# Recognition of a DUF192 domain by a minibinder

The target, a DUF192 domain-containing protein from Rhodobacterales: MGMRRGSGNSGSRMGRMSHIRGAIAAGLCLAGPLWAETPGATALKDAAQSGSQASRQAATGEEASSCDRDRVDLRGAWGQARFHVEIADEPDERNQGLMNRPEMARGDGMLFIYEEPVRATFWMRNTLIPLDMIFLGSDGVVASIHENAVPLDETVIDGGEGVLAVLEINGGLAREFGIVSGTQLRHPGLPQEQAVWPCADR

The starting binder, 85 residues long: MKNLEIKGENATVERIKEQIEKIDKGELELPKEVKEALEKGEPVGLTVEVELENGKKTKMVFSAQIESYEDLKKVLEQVLKMLEQ

Co-folded model of the target and the binder:
């Protein structure tokens, strides 16, 4: 079964990464008569190295307004920060998240991207490190932050409505940097036409 | 990792309670590969997407790993709690 990318990049745009994943998607419908298990399901997924190109572009003097998929930039009255990120933009990837990782480098994180704004909810089952969860609307603006989510805690964390993306970073970093609601994040996986801080902005 | 997706348009408190009851009775039908993984205690990725029945058309998405029918029940109980708010 091939993993479908995509939401913001389907069709004729670049940025699609081809990976074959052995996911089996099966549906259980809670309402109505349609019990959708995906029939035959399963289609089921190459990446280019974009991170090293981003570094070279920054070094060549083009303004640091260009975006790469493996990086987020944040800005606010507190200053600016940059994290290198893995992307979770398919259900299988979002289900996996950062579970079972015994550590994560201070400058690293994971950016979860949904196909449409949702009420995003998570727990920390099988997650071994504390995380700050930073919830973003379609405009790339931080709506709320759950600080220091507790490892292994199965209490549901509710990101609220209108979430298009979630940035997870090591617990405590949001407070350390001063990242608060209203902080702007840019990334090429967010809708650029709606973004308060689009990738083309200088 | 095997993945289970539960989608409910117009999900209701009553329908979620029915699924929980089926788990308690050992009657919930799951795809064979998911069932086998849960019976072995192997992780299964879980995505639950439901529209909340509160007069708003808000889609809630829960993303997690589960390792048993009891974990699935816990997730459904949390969804039920959120629908009742």
């Amino acid at each position: 079964m091939g993993m479908r990318r995509g939401s913001g990049n389907s069709g004729s745009r670049m940025g699609r990464m081809s990976h074959i994943r052995g996911a089996i998607a099966a549906g259980l419908c809670l309402a109505g008569p349609l019990w959708a298990e995906t029939p035959g399901a399963t289609a089921l997924k190459d990446a280019a190295q974009s991170g090293s190109q981003a570094s070279r572009q920054a070094a060549t003097g083009e303004e640091a307004s260009s975006c790469d998929r493996d990086r987020v930039d944040l800005r606010g009255a507190w200053g600016q920060a940059r994290f290198h990120v893995e992307i979770a933009d398919e259900p299988d990837e979002r289900n996996q998240g950062l579970m079972n990782r015994p550590e994560m480098a201070r400058g690293d994180g994971m950016l979860f991207i949904y196909e449409e704004p949702v009420r995003a909810t998570f727990w920390m089952r099988n997650t071994l490190i504390p995380l700050d969860m930073i919830f973003l609307g379609s405009d790339g603006v931080v709506a709320s932050i759950h600080e220091n989510a507790v490892p292994l805690d199965e209490t549901v964390i509710d990101g609220g409505e209108g979430v298009l993306a979630v940035l997870e970073i090591n617990g405590g970093l949001a407070r350390e940097f001063g990242i608060v609601s209203g902080t702007q994040l840019r990334h090429p996986g967010l809708p650029q036409e709606q973004a308060v801080w689009p990738c083309a902005d200088r | 990792m095997k993945n289970l997706e539960i989608k409910g348009e117009n999900a209701t408190v009553e329908r979620i309670k029915e699924q929980i009851e089926k788990i308690d009775k050992g009657e919930l039908e799951l795809p064979k590969e998911v069932k086998e993984a849960l019976e072995k205690g192997e992780p299964v990725g879980l995505t639950v997407e439901v529209e909340l029945e509160n007069g708003k058309k808000t889609k809630m998405v829960f993303s997690a790993q589960i390792e048993s029918y009891e974990d699935l029940k816990k997730v459904l109980e949390q969804v039920l709690k959120m629908l009742e708010q």

The site centres on a target strand running from Val118 to Phe122, with which the binder's third strand pairs. On one side, a target helix presents Asp92, Arg94, Asn95 and Gln96. On the other, the binder's third helix lies against target Trp123, Arg125 and the stretch from Glu154 to Asp158. Every structure, gain and loss described here is a computational estimate, not a measurement. Changed residues always belong to the binder, and their contact partners to the target.

## 1. Leu52→Arg/Met82→Leu

Leu52, in a loop, only grazes target Arg119, while Met82, in the third helix, rests on Thr121 and Asp158. The mutant is predicted to be strongly advantageous and becomes the working design. In a shifted pose, Arg52 forms a salt bridge with Glu161 despite the nearby positive charge of Arg119. Leu82 stays against Asp158, and its backbone hydrogen-bonds to Arg119. The new charge pair plausibly helps, although neither change is tested alone.

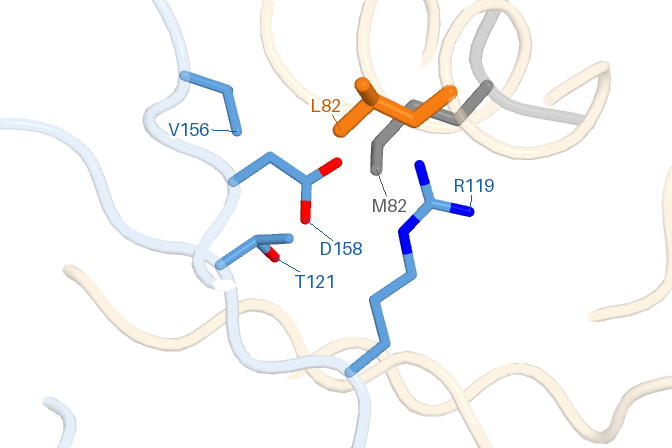
Met82→Leu near target Arg119, Thr121, Val156 and Asp158, with the old side chain gray, the new one orange and the target blue. These views use one predicted model apiece and draw its polar contacts as dashes; only those that persist from model to model count as bonds in the text.

## 2. Val61→Gln/Leu82→Asn

Val61 lies against target Tyr114 and Val118 while its backbone pairs with Arg119 and Thr121; Leu82 touches Asp158. The prediction is severely damaging, and no reliable binding arrangement emerges. Polar amides may be poor substitutes for these hydrocarbon side chains, particularly at the centre of the paired strand.

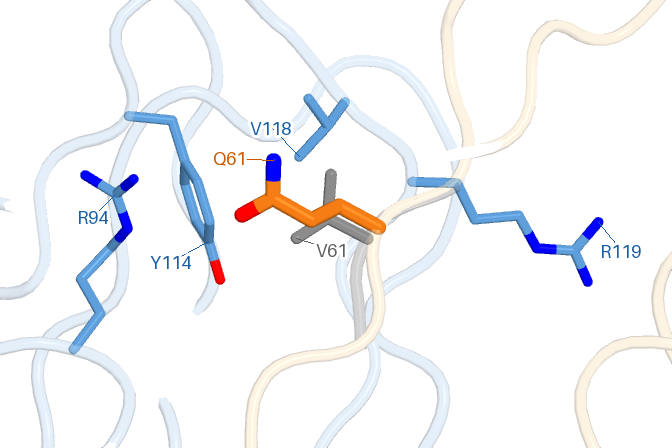
Val61→Gln among target Arg94, Tyr114, Val118 and Arg119.

## 3. Gln65→Ile/Gln78→Ile

Strand residue Gln65 touches target Met99 and hydrogen-bonds to Trp123 and Asn126. Helical Gln78 hydrogen-bonds to the backbone of Glu154 and Val156. Replacing both is predicted to be damaging. The pose moves, with Ile65 against Asn95, Gln96 and Met99, and Ile78 against Trp123 and Val156. The added packing apparently fails to repay the lost hydrogen bonds.

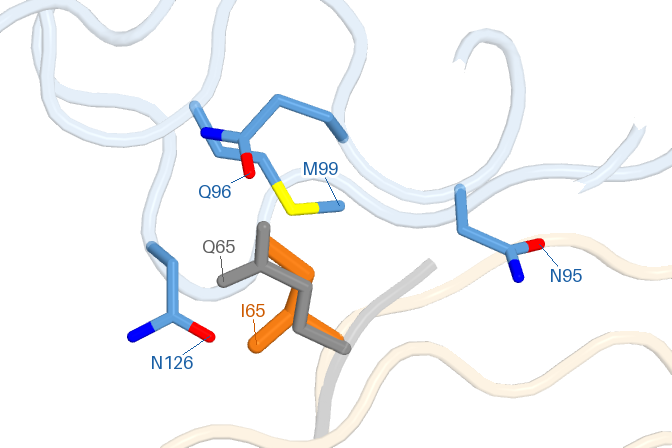
Gln65→Ile near target Asn95, Gln96, Met99 and Asn126, with the old binder laid onto the new pose.

## 4. Asn3→Arg/Met60→Leu/Tyr69→Phe

Asn3, in the first strand, hydrogen-bonds to target Asp92 and Asn95. Met60, in the pairing strand, leans on Arg119, and helical Tyr69 has no lasting partner. This combination is predicted to be advantageous, and all three changes carry forward. Arg3 lies against Asp92, Leu60 reaches both Arg119 and Thr121, and Phe69 still makes no steady contact. Fuller coverage of the target strand may contribute, as may a positive charge beside Asp92.

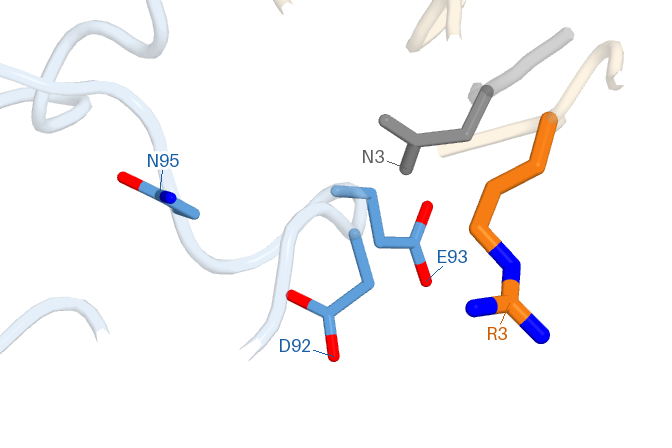
Asn3→Arg beside target Asp92, Glu93 and Asn95.

## 5. Arg52→Ile/Leu60→Gln/Gln65→Leu

Arg52 pairs with target Glu161, Leu60 covers Arg119 and Thr121, and Gln65 touches Met99. Together the changes are predicted to be damaging. Gln60 hydrogen-bonds to Arg119, and Leu65 gains contact with Asn95 and Gln96. However, the salt bridge and the packing on Thr121 disappear, and binder Thr58 loses its hold on Pro117, Val118 and Glu161. These losses probably outweigh the gains.

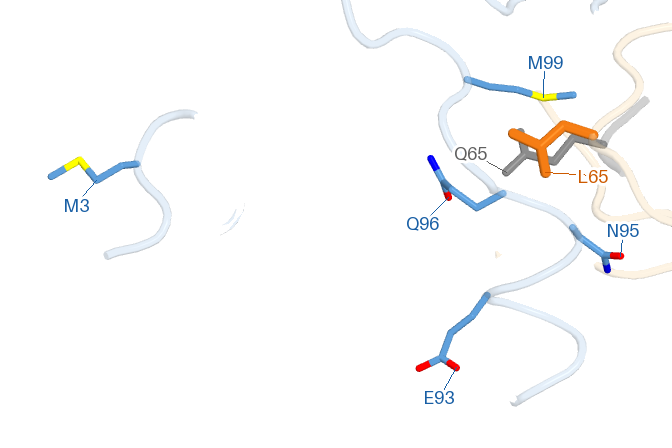
Gln65→Leu near target Asn95, Gln96 and Met99.

## 6. Arg3→Gln/Gln78→Phe

Arg3 rests on target Asp92, and Gln78 bonds to the backbone of Glu154 and Val156. Here the predicted effect is damaging. Gln3 adds a hydrogen bond to Asn95, while Phe78 settles against Trp123, Glu154 and Val156. As with isoleucine, a likely cost is that the new side chain at 78 cannot hydrogen-bond to the target backbone.

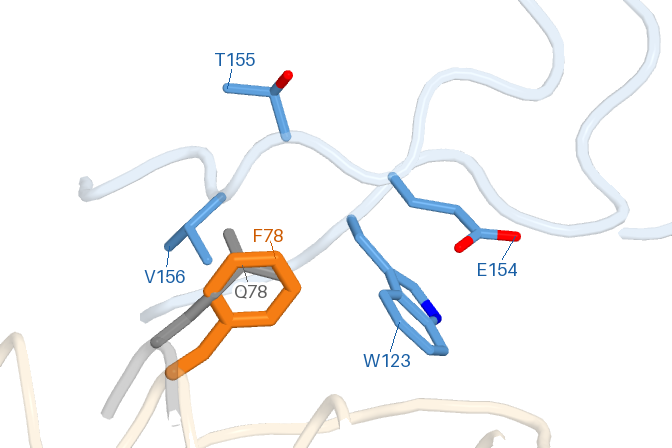
Gln78→Phe among target Trp123, Glu154, Thr155 and Val156.

## 7. Lys57→Asn/Lys59→Phe/Glu67→Ser

Of these loop residues, Lys57 brushes target Glu161, Lys59 forms a salt bridge with Glu116, and Glu67 pairs with Arg125 and hydrogen-bonds to Asn126. The mutant is predicted to be highly damaging. The pose shifts, with Asn57 grazing Glu116, Phe59 keeping the backbone pairing to Arg119, and Ser67 hydrogen-bonding to Arg125. Removing a salt bridge from each end of the strand is the likeliest explanation.

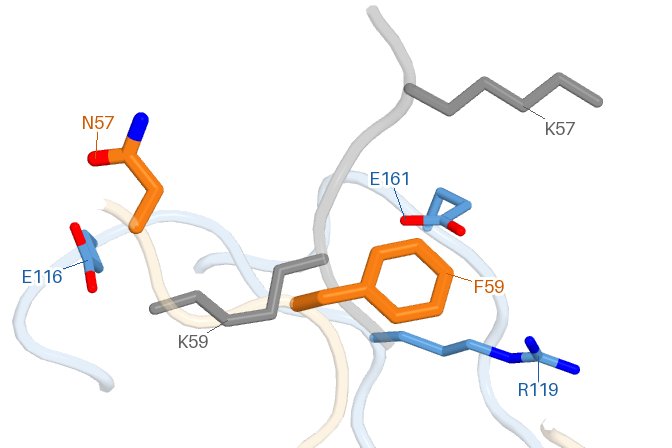
Lys59→Phe and Lys57→Asn near target Glu116, Arg119 and Glu161.

## 8. Arg52→Asp/Leu60→Tyr/Ala64→Phe

Arg52 and Leu60 hold target Glu161, Arg119 and Thr121, while small Ala64 sits in the strand against Trp123. A severely damaging effect is predicted. Asp52 finds no steady partner, and Tyr60 keeps only Arg119. Phe64 spreads over Thr121, Phe122, Trp123 and Val156, but the pose moves and binder Phe62 loses Phe122 and Trp123. The new ring may simply displace its neighbour.

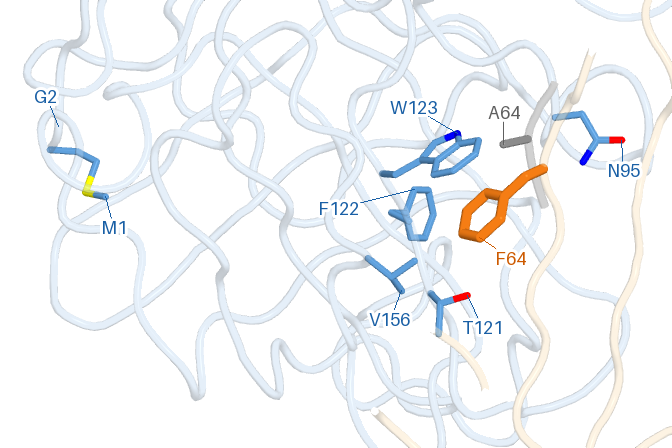
Ala64→Phe among target Thr121, Phe122, Trp123 and Val156.

## 9. Ser63→His/Leu82→Tyr

Strand residue Ser63 makes scant contact with target Thr121 and Phe122, and Leu82 touches Asp158. This pair is predicted to be very damaging. In an altered pose, His63 reaches Arg94 and hydrogen-bonds to Asn95, while Tyr82 meets Arg119, Val156 and Asp158. Binder Asp71 loses its packing against Arg125. One or both rings may be too bulky, but the contacts do not clearly explain so large a loss.

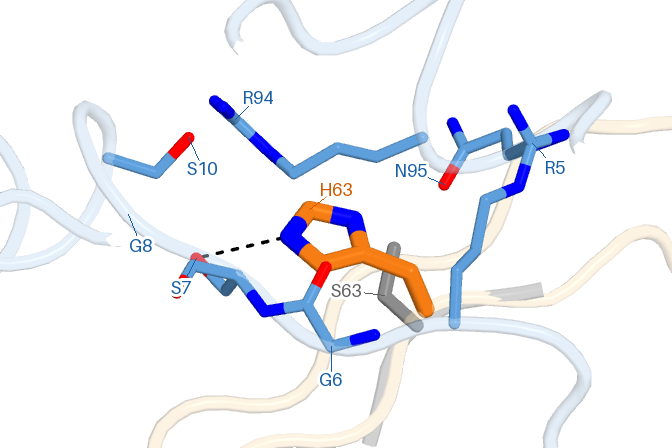
Ser63→His near target Arg94 and Asn95, with the old binder laid onto the new pose.

## 10. Arg52→Ser/Gln65→Asn/Gln78→Thr

Arg52 bridges to target Glu161, Gln65 touches Met99, and Gln78 reaches the backbone of Glu154 and Val156. Shortening all three is predicted to be severely damaging. Asn65 gains hydrogen bonds to Asn95 and Gln96, but Ser52 has no stable contact and Thr78 merely rests on Val156. Polarity alone seems insufficient at 52 and 78 without the length to reach a partner.

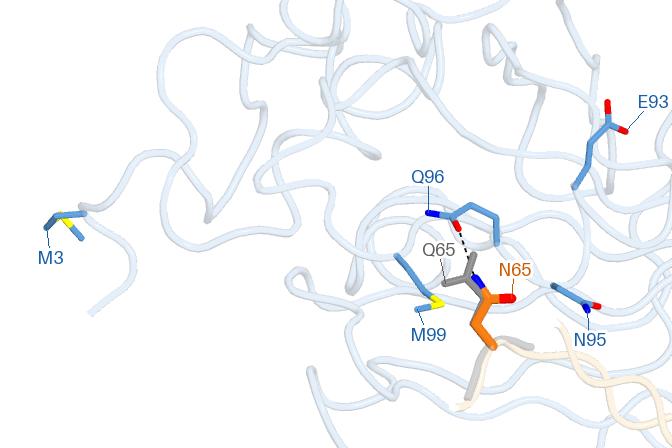
Gln65→Asn near target Asn95, Gln96 and Met99.

## 11. Ser63→Pro/Glu67→Leu/Lys74→Met

Ser63 skims the target strand, Glu67 pairs with Arg125, and helical Lys74 pairs with Glu154. The predicted result is strongly damaging. Pro63 touches Phe122 and Met74 touches Trp123, while Leu67 hardly reaches Arg125. The loss of two salt bridges probably matters, and proline, which lacks a backbone NH, generally suits strands poorly.

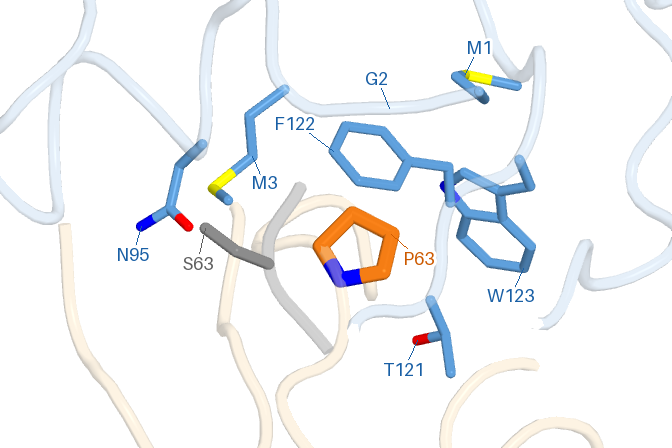
Ser63→Pro near target Thr121, Phe122 and Trp123.

## 12. Arg52→Ser/Leu60→Ile

Arg52 supplies the salt bridge to target Glu161, and Leu60 spans Arg119 and Thr121. The two changes are predicted to be damaging. The pose shifts, Ser52 again lacks a partner, and Ile60 retains only Arg119. Besides the missing charge, side-chain shape may count, since isoleucine branches closer to the backbone than leucine.

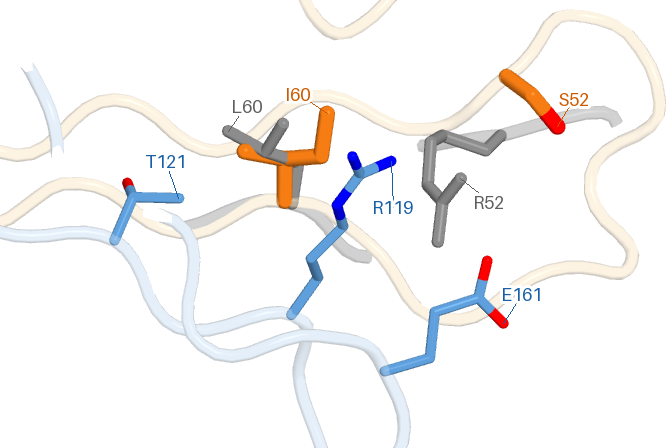
Leu60→Ile and Arg52→Ser near target Arg119, Thr121 and Glu161.

## 13. Leu60→Gln/Asp71→Ser/Gln78→Phe

Leu60 lies on the target strand, and Gln78 bonds to the backbone of Glu154 and Val156. Helical Asp71 forms a salt bridge with Arg125, though it sits near the like-charged Glu154. The mutant is predicted to be severely damaging, and its placement on the target is uncertain. Gln60 and Phe78 each appeared in milder setbacks, so combining them while removing a salt bridge may take away too much support.

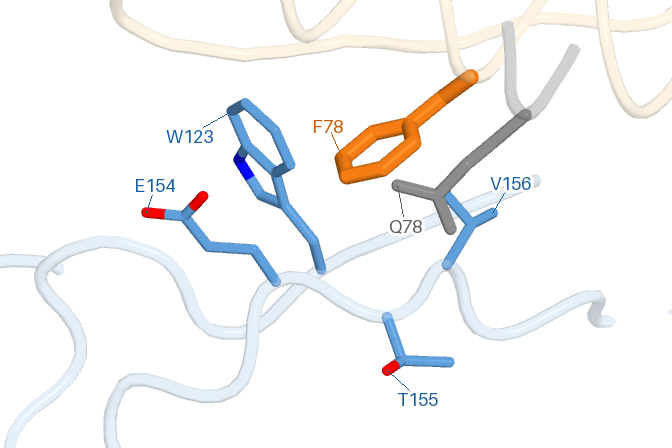
Gln78→Phe beside target Trp123, Glu154, Thr155 and Val156.

## 14. Phe62→Met/Ser63→Asn

Phe62, in mid-strand, contacts target Thr121, Phe122, Trp123 and Val156, whereas Ser63 makes only glancing contact. These changes are predicted to be advantageous and join the working design. Flexible Met62 keeps all four partners, and Asn63 lies against Arg94 and Asn95, hydrogen-bonding to Arg94. The backbone of binder Ala64 also gains a bond to Asn95, although Glu67 loses its bond to Asn126. Closer engagement of the target helix may explain the gain, but the credit cannot be divided.

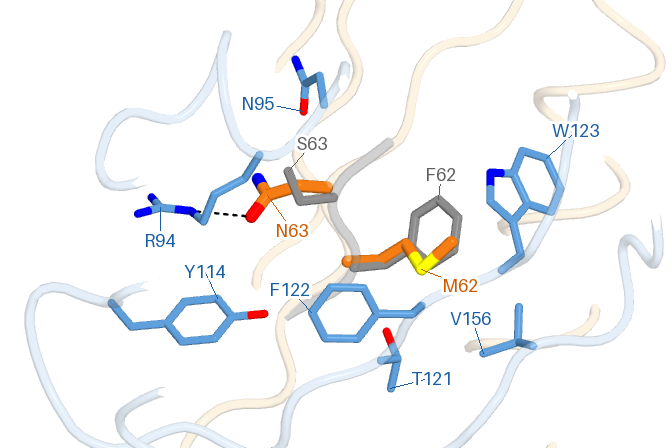
Phe62→Met and Ser63→Asn among target Arg94, Asn95, Phe122, Trp123 and Val156.

## 15. Val75→Ala/Gln78→Ile

In the third helix, Val75 presses on target Trp123 and Gln78 bonds to the backbone of Glu154 and Val156. A strongly damaging outcome is predicted. Ala75 scarcely reaches Trp123, and Ile78 touches Trp123 and Val156 without hydrogen bonds. Binder Leu60 and Met62 both lose Thr121, suggesting that the helix helps seat the strand.

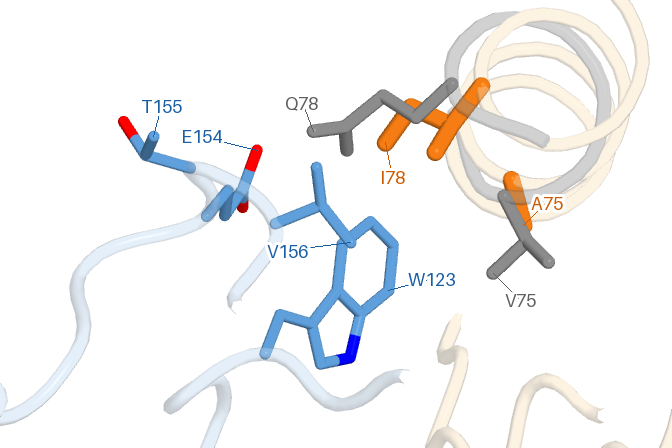
Gln78→Ile and Val75→Ala near target Trp123, Glu154, Thr155 and Val156.

## 16. Ala64→Tyr/Gln85→Asn

Ala64 touches target Trp123 and bonds through its backbone to Asn95, while terminal Gln85 brushes Arg119 and Asp158. This mutant is predicted to be damaging. Asn85 remains peripheral. Tyr64 hydrogen-bonds to Thr121 and Phe122 and packs widely, but the Asn95 bond goes, as does some packing by binder Lys59 and Leu60. Like phenylalanine, tyrosine at 64 seems to gain contacts at its neighbours' expense.

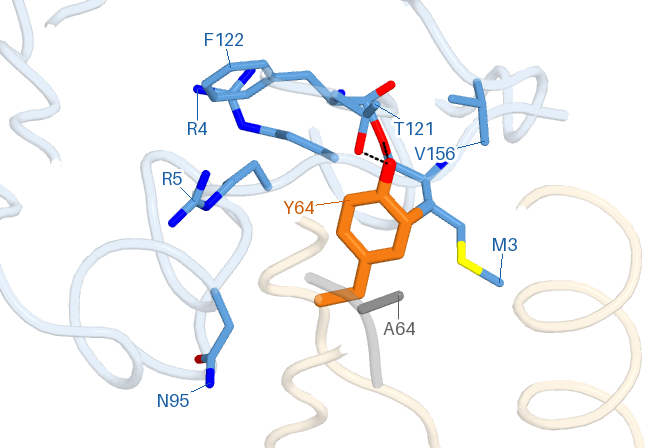
Ala64→Tyr near target Asn95, Thr121, Phe122 and Val156.

## What the target asks of a binder

The best design is mutant 14, which carries Asn3→Arg/Leu52→Arg/Met60→Leu/Phe62→Met/Ser63→Asn/Tyr69→Phe/Met82→Leu. It is predicted to be far better than the start, with a confidently modelled interface.

Its sequence: MKRLEIKGENATVERIKEQIEKIDKGELELPKEVKEALEKGEPVGLTVEVERENGKKTKLVMNAQIESFEDLKKVLEQVLKLLEQ

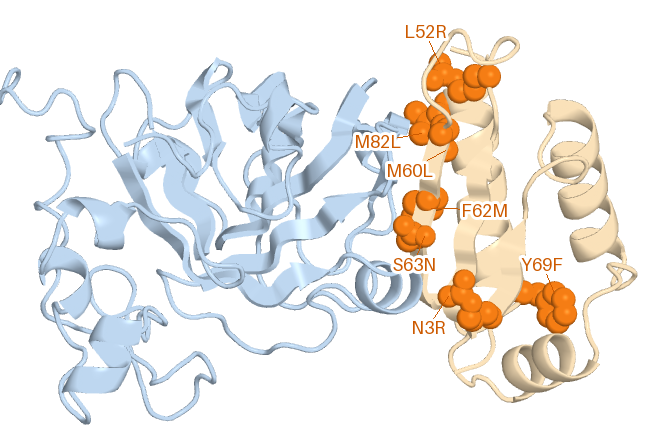
The final complex, with the target pale blue, the binder pale orange and side chains that differ from the start as orange spheres.

The predictions favor a binder strand whose backbone pairs with target Arg119 and Thr121 and whose nonpolar side chains are moderate in size: Leu60 over those two residues, Val61 against Tyr114 and Val118, and Met62 against Phe122, Trp123 and Val156. Small Ala64 and helical Val75 add cover for Trp123, and Leu82 rests on Asp158.

Around this core they favor polar groups that reach a partner, with binder Asn63 bonding to target Arg94 and Gln78 to the backbone of Glu154 and Val156. Complementary charges line the rim: binder Arg3, Arg52, Lys59 and Lys74 meet target Asp92, Glu161, Glu116 and Glu154 respectively, while binder Glu67 and Asp71 share target Arg125.

The predictions disfavor trading salt bridges or the Gln78 hydrogen bonds for packing, placing aromatic rings at 64, proline at 63 or polar residues at 60 and 61, and replacing Gln65 merely to add contacts. Because every mutant combines changes, these preferences remain inferences.